The target is a Restriction system protein Mrr-like N-terminal domain-containing protein from unclassified Bacillota, or possibly one domain of it: MPIPKYQEMMLPLLRYLSDGEKHTTKELYCYLSIFFNLTEEEVKQKMLNRNHGIFYDRLGWAKLYLQKAKLIESVARSTLKITSRGKEVLEDINLSELSPSFLVQFPEFELFLRKATR

The binder is a nanobody that starts as: QVQLVESGGGLVQAGGSLRLSCAASRSDSNFNVMGWYRQAPGKQRELVADIYPGDFTLYADSVKGRFTIARDNAKNTAYLQMNSLKPEDTAVYYCNAADLRRGIGGLWGQGTQVTVSS

Computed backbone of the complex, before any changes:
Amino acid sequence: MPIPKYQEMMLPLLRYLSDGEKHTTKELYCYLSIFFNLTEEEVKQKMLNRNHGIFYDRLGWAKLYLQKAKLIESVARSTLKITSRGKEVLEDINLSELSPSFLVQFPEFELFLRKATR
Amino acid sequence: QVQLVESGGGLVQAGGSLRLSCAASRSDSNFNVMGWYRQAPGKQRELVADIYPGDFTLYADSVKGRFTIARDNAKNTAYLQMNSLKPEDTAVYYCNAADLRRGIGGLWGQGTQVTVSS
């Protein structure tokens, strides 16, 4: 199965945090690798440098986007928790996917993308 | 050390087309956002188009449907295809590149003039 794009990871990541508890990035890595049914070979692609793994890099983008949209927050080093905004997003039972286009509705995310300087 | 090199500007008749290119001077540059801004005399610099990781794009309302941004990640090069050009598109066009992960402010090109005559 191909390694998922970061766009495909955002909703499952947010749902994993929906219990409102603190979770580590290591937990997310493990959970999502199982969720997407990745083989050992797929998980290990370019693992010669931990910061350059394909799957891990894409997880990093998914996490960053959710943080900048204020759907999740960092509560300690490598530890994440869902925000009230993130919970409100999940209450939409018709939501099948999160996308950058959906996140643009949040002013913090739009500003992050535009870099605030002209 | 790293510079953005713009090309493709010039004089064109209304209704015509131009394609702008912007390349980082080093192929190993780590920019994950590239885009185009423009500034007409006496006006503020305005966003034209940005391209983000995963080929997510944003356009100014004034250029939607006429301009297309694309990126060749292997070459660290962004392209702006400008169709159906109008005199009001006349401006100096600036390439911008940024690293969203580091929060490093944009690197700017020196600009290329686009002039659209009626």

The site is mostly helical. The binder's CDR2 loop meets target Tyr6, Gln7, Pro100, Ser101 and Leu113, while CDR3 reaches target Asp57 and Phe112, and all three CDR loops touch target Trp61. Numbering is sequential along each chain and follows no antibody scheme. Every structure and change in binding here is a prediction, not a measurement.

## Threonine at 56, isoleucine at 96

What happens when the binder takes Phe56Thr and Asn96Ile together? The variant is predicted to bind worse than the start. Phe56 in CDR2 rests against target Pro100 and Ser101, whereas Asn96 in CDR3 has no consistent partner in the starting design. Losing the ring may matter, but the variant cannot be placed reliably, and neither replacement can be blamed alone.

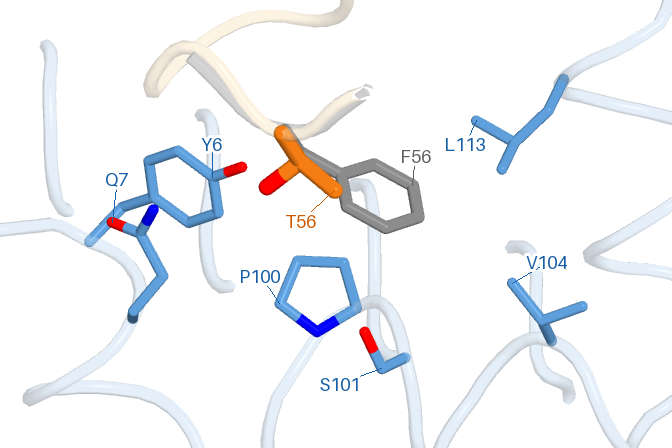
Phe56Thr is laid onto the earlier pose, with the old side chain gray, the new one orange and target residues, including Pro100 and Ser101, blue. Only one of the repeated predictions is pictured each time, with dashes for its possible hydrogen bonds; only those that persist from model to model count as bonds in the text.

## Methionine at 56

How does Phe56Met fare? It is predicted to bind worse, so the start remains the running best. Its contacts are uncertain, though a flexible methionine may cover target Pro100 and Ser101 less well than a flat ring does.

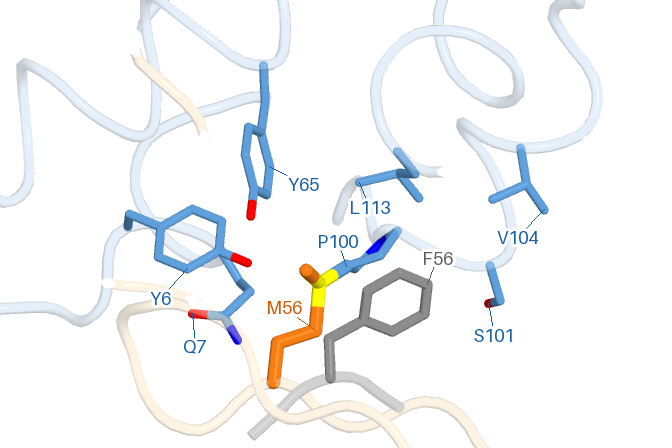
Phe56Met is shown near target Pro100, Ser101 and Val104.

## Tryptophan at 56

What about Phe56Trp? This variant is predicted to bind better and becomes the running best. Where phenylalanine touched target Pro100 and Ser101, tryptophan lies against Tyr65, Pro100, Val104 and Leu113 and hydrogen bonds to Tyr6 and Tyr65. Binder Tyr52 also gains a hydrogen bond to target Arg114. The larger ring system probably fills more of this largely hydrophobic patch while offering a hydrogen bond donor.

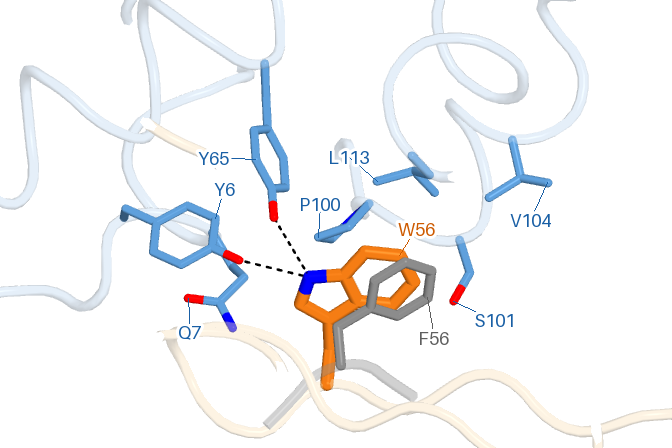
Phe56Trp is shown among target Tyr6, Tyr65, Pro100, Val104 and Leu113.

## Tyrosine at 56

What does Trp56Tyr do? The variant is predicted to bind far worse, and Trp56 stays. No dependable pose emerges. Tyrosine is also aromatic and can hydrogen bond, but its single ring may be unable to span target Tyr65, Pro100, Val104 and Leu113.

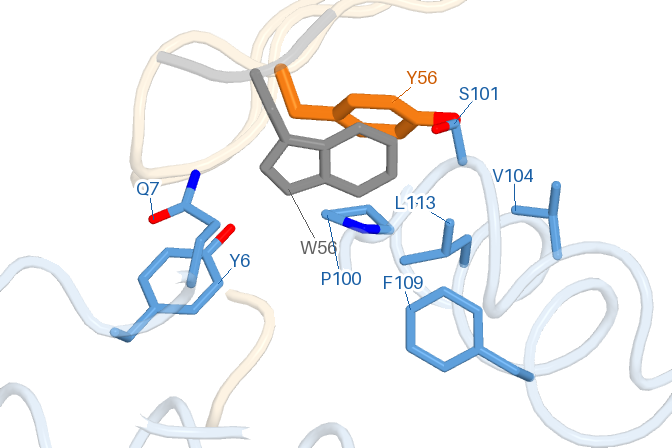
Trp56Tyr appears beside target Pro100, Val104, Phe109 and Leu113.

## Glutamate at 54

How does Gly54Glu, also in CDR2, compare? It is predicted to bind better and joins Trp56 in the running best. Glycine offered only a backbone hydrogen bond to target Gln7. Glutamate keeps that bond, settles against target Lys5, Tyr6 and Arg58, and forms a salt bridge with Arg58.

Elsewhere, binder Trp56 trades its hydrogen bonds to target Tyr6 and Tyr65 for one to Ser101, and binder Tyr52 loses its bond to target Arg114. An acid beside this positively charged patch seems to outweigh those losses.

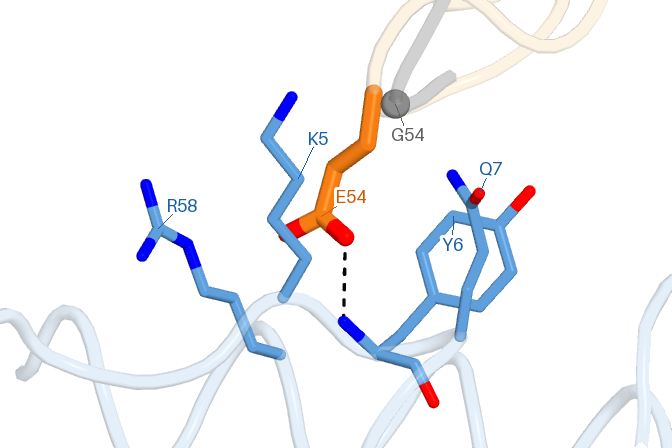
Gly54Glu is drawn with target Lys5, Tyr6, Gln7 and Arg58.

## Leucine at 52

What follows from Tyr52Leu in the same loop? The result is predicted to bind far worse and is set aside. Tyr52 leans on target Leu113. Leucine is hydrophobic too, but with no trustworthy placement for the variant, the contacts cannot say what it lacks.

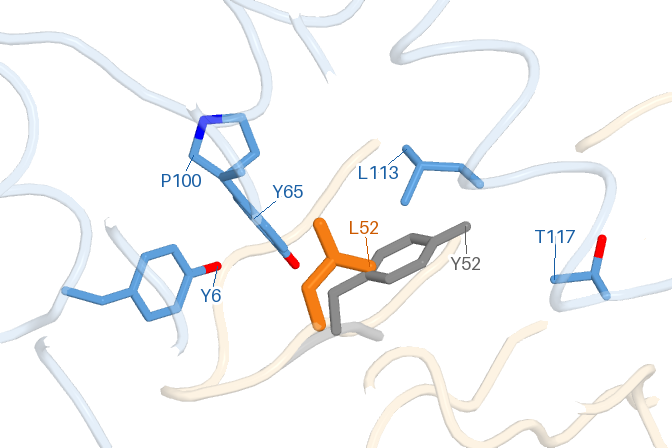
Tyr52Leu is shown near target Tyr65, Pro100 and Leu113.

## Tyrosine at 56 alongside Glu54

How does Trp56Tyr do with Glu54 present? Compared with the running best, it is predicted to bind worse. Tyrosine still touches target Pro100 and Ser101, but gives up tryptophan's contacts with Val104 and Leu113 and its hydrogen bond to Ser101. That supports the idea that tryptophan's reach matters.

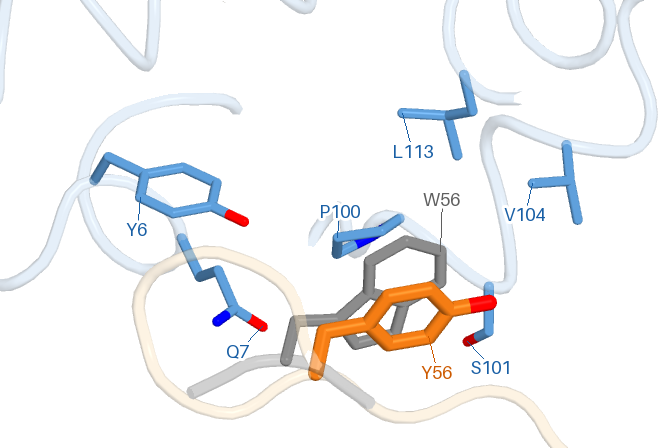
Trp56Tyr is drawn with target Pro100, Ser101, Val104 and Leu113.

## Tryptophan at 52

What is the effect of Tyr52Trp? This variant is predicted to bind far worse, so Tyr52 stays. Its position on the target is unresolved. The space tyrosine occupies beside target Leu113 may be selective for shape, so that extra bulk is no advantage.

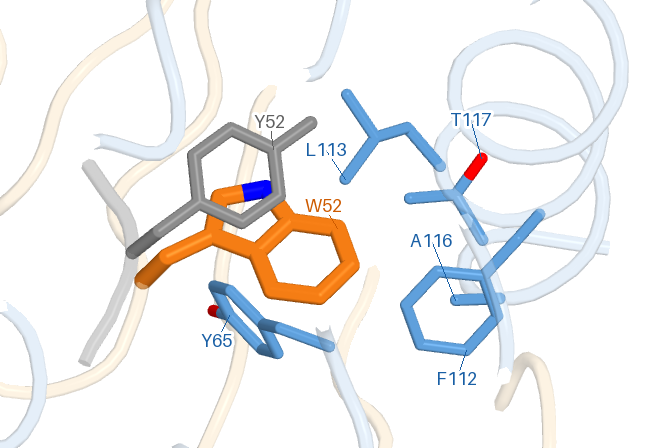
Tyr52Trp appears with target Tyr65, Phe112, Leu113 and Thr117.

## Threonine at 28, asparagine at 106

What do Asp28Thr and Gly106Asn do together? The variant is predicted to bind better, and both replacements enter the running best. Position 28 in CDR1 makes no lasting target contact before or after. In CDR3, Gly106 had a backbone-to-backbone hydrogen bond with target Arg118; asparagine also bonds to that backbone and rests against the residue as well. The added contact could explain the gain, but neither replacement is tested alone.

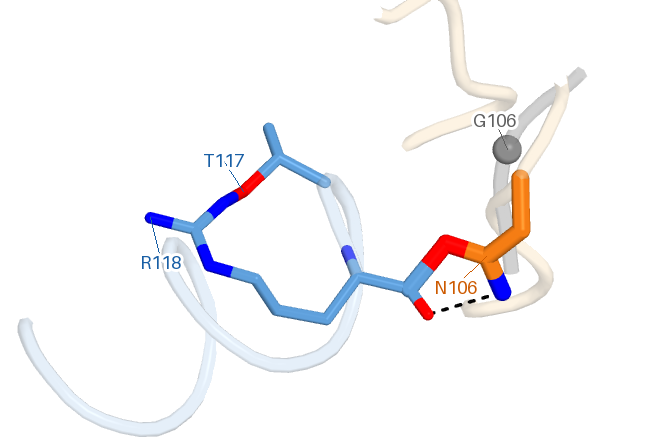
Gly106Asn is shown beside target Thr117 and Arg118.

## Tyrosine at 56 alongside Thr28 and Asn106

Where does Trp56Tyr land in this background? Here it is predicted to bind far worse. Tyrosine holds on to target Pro100 and Ser101 but loses Tyr65, Val104, Leu113 and the hydrogen bond to Ser101. A new hydrogen bond between binder Ser29 and target Arg50 apparently does not compensate.

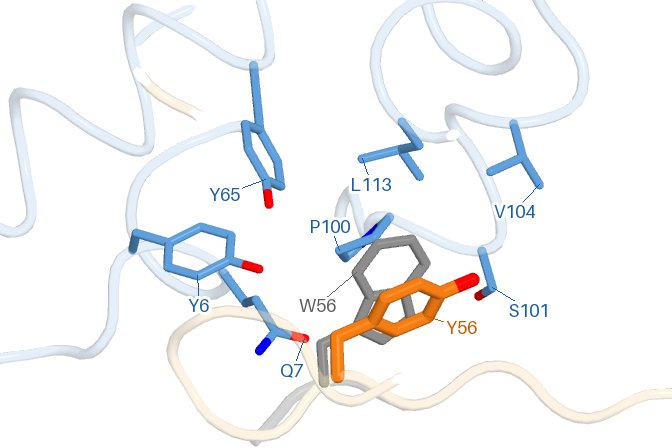
Trp56Tyr is shown among target Tyr65, Pro100, Ser101, Val104 and Leu113.

## Glutamate at 100

How does Leu100Glu in CDR3 turn out? It is predicted to bind worse, and Leu100 is kept. Leucine nestles among target Trp61, Tyr65, Phe112, Leu113 and Ala116. Glutamate retains most of these neighbours and adds a hydrogen bond to Tyr65, but loses Leu113. Stripping water from a charge in such hydrophobic surroundings probably costs more than the bond returns.

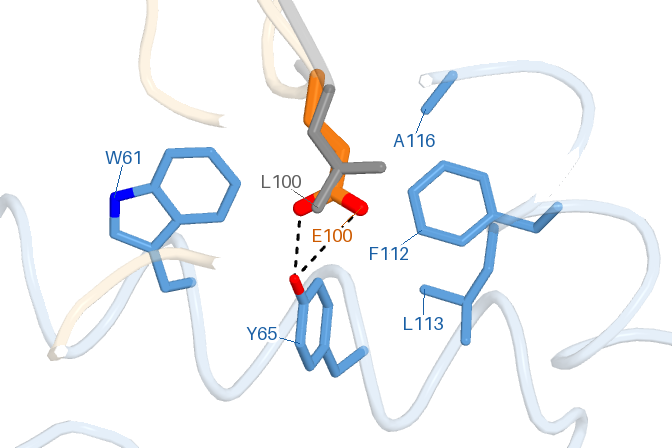
Leu100Glu is drawn with target Trp61, Tyr65, Phe112, Leu113 and Ala116.

## Leucine at 52 alongside Thr28 and Asn106

What does Tyr52Leu do to the current running best? The variant is predicted to bind far worse. Leucine keeps the contact with target Leu113 and adds Pro100, so local contacts do not explain the drop.

The wider interface shifts, however. Binder Glu54 loses target Lys5 and its backbone bond to Gln7, binder Trp56 exchanges target Val104 for Gln7 and Ser99, and binder Tyr37 comes to rest on target Thr117. Tyr52 may therefore help hold CDR2 in position.

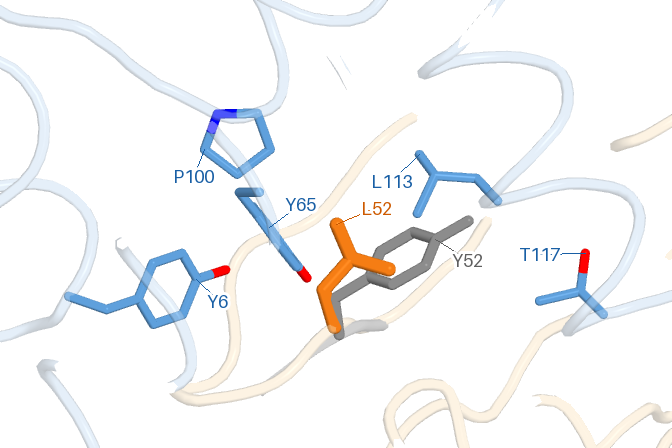
Tyr52Leu appears near target Pro100, Leu113 and Thr117.

## Glycine at 54

What comes of the reversal Glu54Gly? With glycine back, the design is predicted to bind far worse, and Glu54 stays. The pose is uncertain, but glycine has no side chain to pair with target Arg58 or lie along Lys5 and Tyr6, which likely accounts for the loss.

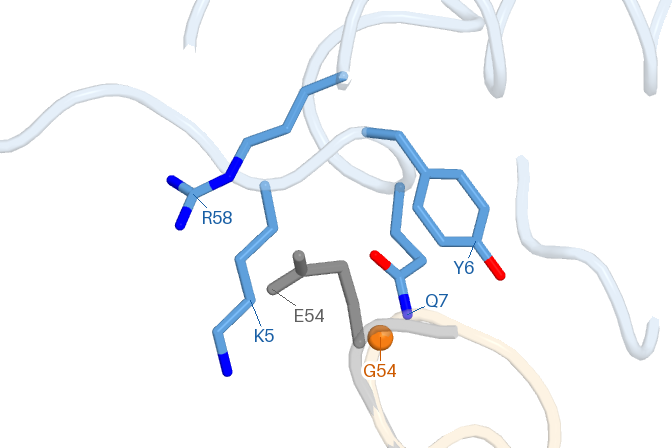
Glu54Gly is shown with target Lys5, Tyr6, Gln7 and Arg58.

## Leucine at 56

How does Trp56Leu compare? It is predicted to bind far worse than the running best. There is no reliable model of its contacts. Leucine is probably too small to stretch from target Tyr65 to Val104, and its side chain cannot hydrogen bond to Ser101.

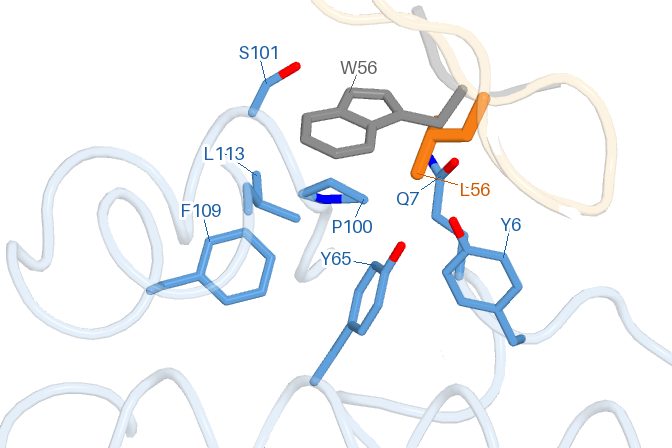
Trp56Leu is drawn near target Tyr65, Pro100, Ser101 and Leu113.

## Tyrosine at 56, glutamate at 100

What if Trp56Tyr and Leu100Glu are combined? Together they give a variant predicted to bind far worse. It cannot be placed with confidence, but both original residues touch target Tyr65 and Leu113, and each replacement is unfavorable alone. Nothing suggests that one offsets the other.

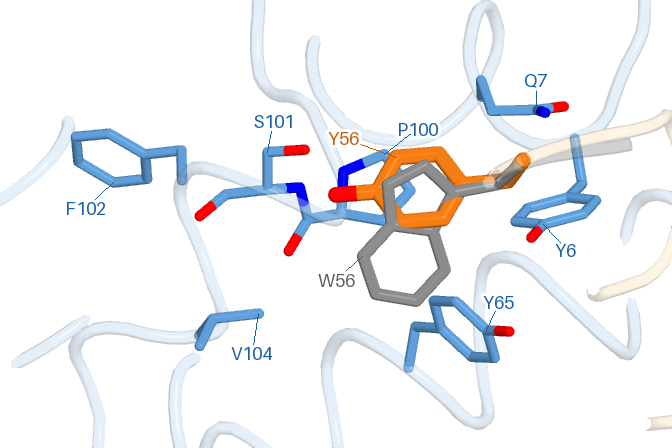
Trp56Tyr is laid onto the earlier pose near target Tyr65, Pro100, Ser101 and Val104.

## Isoleucine at 52

What about Tyr52Ile? This variant is predicted to bind far worse. Whether isoleucine still reaches target Leu113 is unclear, since the pose is unsettled. With leucine and tryptophan also disfavored, the position seems to need tyrosine's particular shape or chemistry beyond simple hydrophobicity.

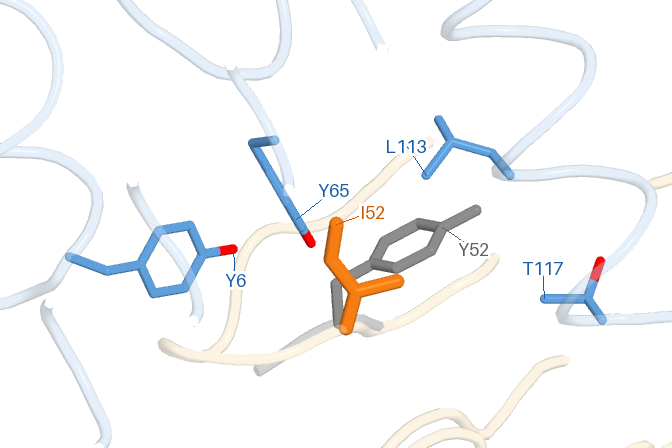
Tyr52Ile is laid onto the earlier pose beside target Tyr6, Tyr65, Leu113 and Thr117.

## Leucine at 53

How does Pro53Leu in CDR2 fare? It is predicted to bind far worse, leaving the running best unchanged. Proline sits against target Trp61, and its backbone hydrogen bonds to target Tyr6. The variant yields no clear pose; one plausible reason is that proline's rigid ring sets the loop's shape.

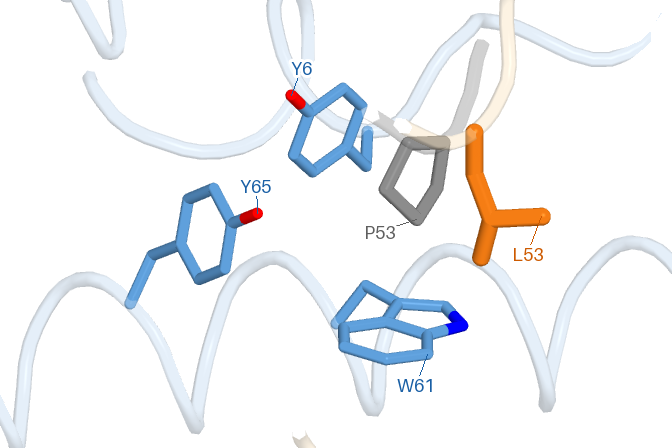
Pro53Leu is shown with target Tyr6, Trp61 and Tyr65.

## What this target wants

The overall best carries Asp28Thr, Gly54Glu, Phe56Trp and Gly106Asn. It is predicted to bind far better than the start, with moderate confidence in the modelled interface.

Its sequence is: QVQLVESGGGLVQAGGSLRLSCAASRSTSNFNVMGWYRQAPGKQRELVADIYPEDWTLYADSVKGRFTIARDNAKNTAYLQMNSLKPEDTAVYYCNAADLRRGIGNLWGQGTQVTVSS

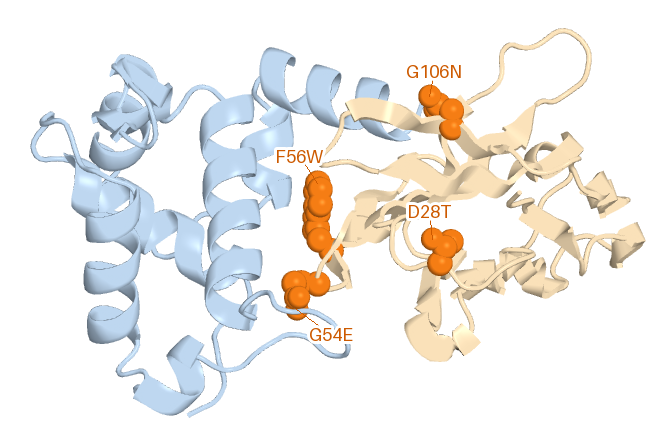
The whole final complex shows the target in pale blue, the binder in pale orange and the side chains that differ from the start as orange spheres.

In CDR2, the predictions favor tryptophan at 56 to cover target Tyr65, Pro100, Val104 and Leu113, and glutamate at 54 to pair with target Arg58. They also favor keeping Tyr52 against target Leu113 and Pro53 against target Trp61.

In CDR3, they favor hydrophobic Leu100 among the target's aromatic residues. Asn106 beside target Arg118 is supported only in combination with Thr28. Binder Arg101 forms a salt bridge with target Asp57, and binder Tyr37 and Asn96 hydrogen bond to target Thr117, though no variant isolates their contributions.

The predictions argue against smaller side chains at 56, aliphatic or bulkier ones at 52, leucine at 53 and glycine at 54. They favor a negative charge where the target offers a positive partner, as at 54, and disfavor one in the hydrophobic pocket around binder position 100.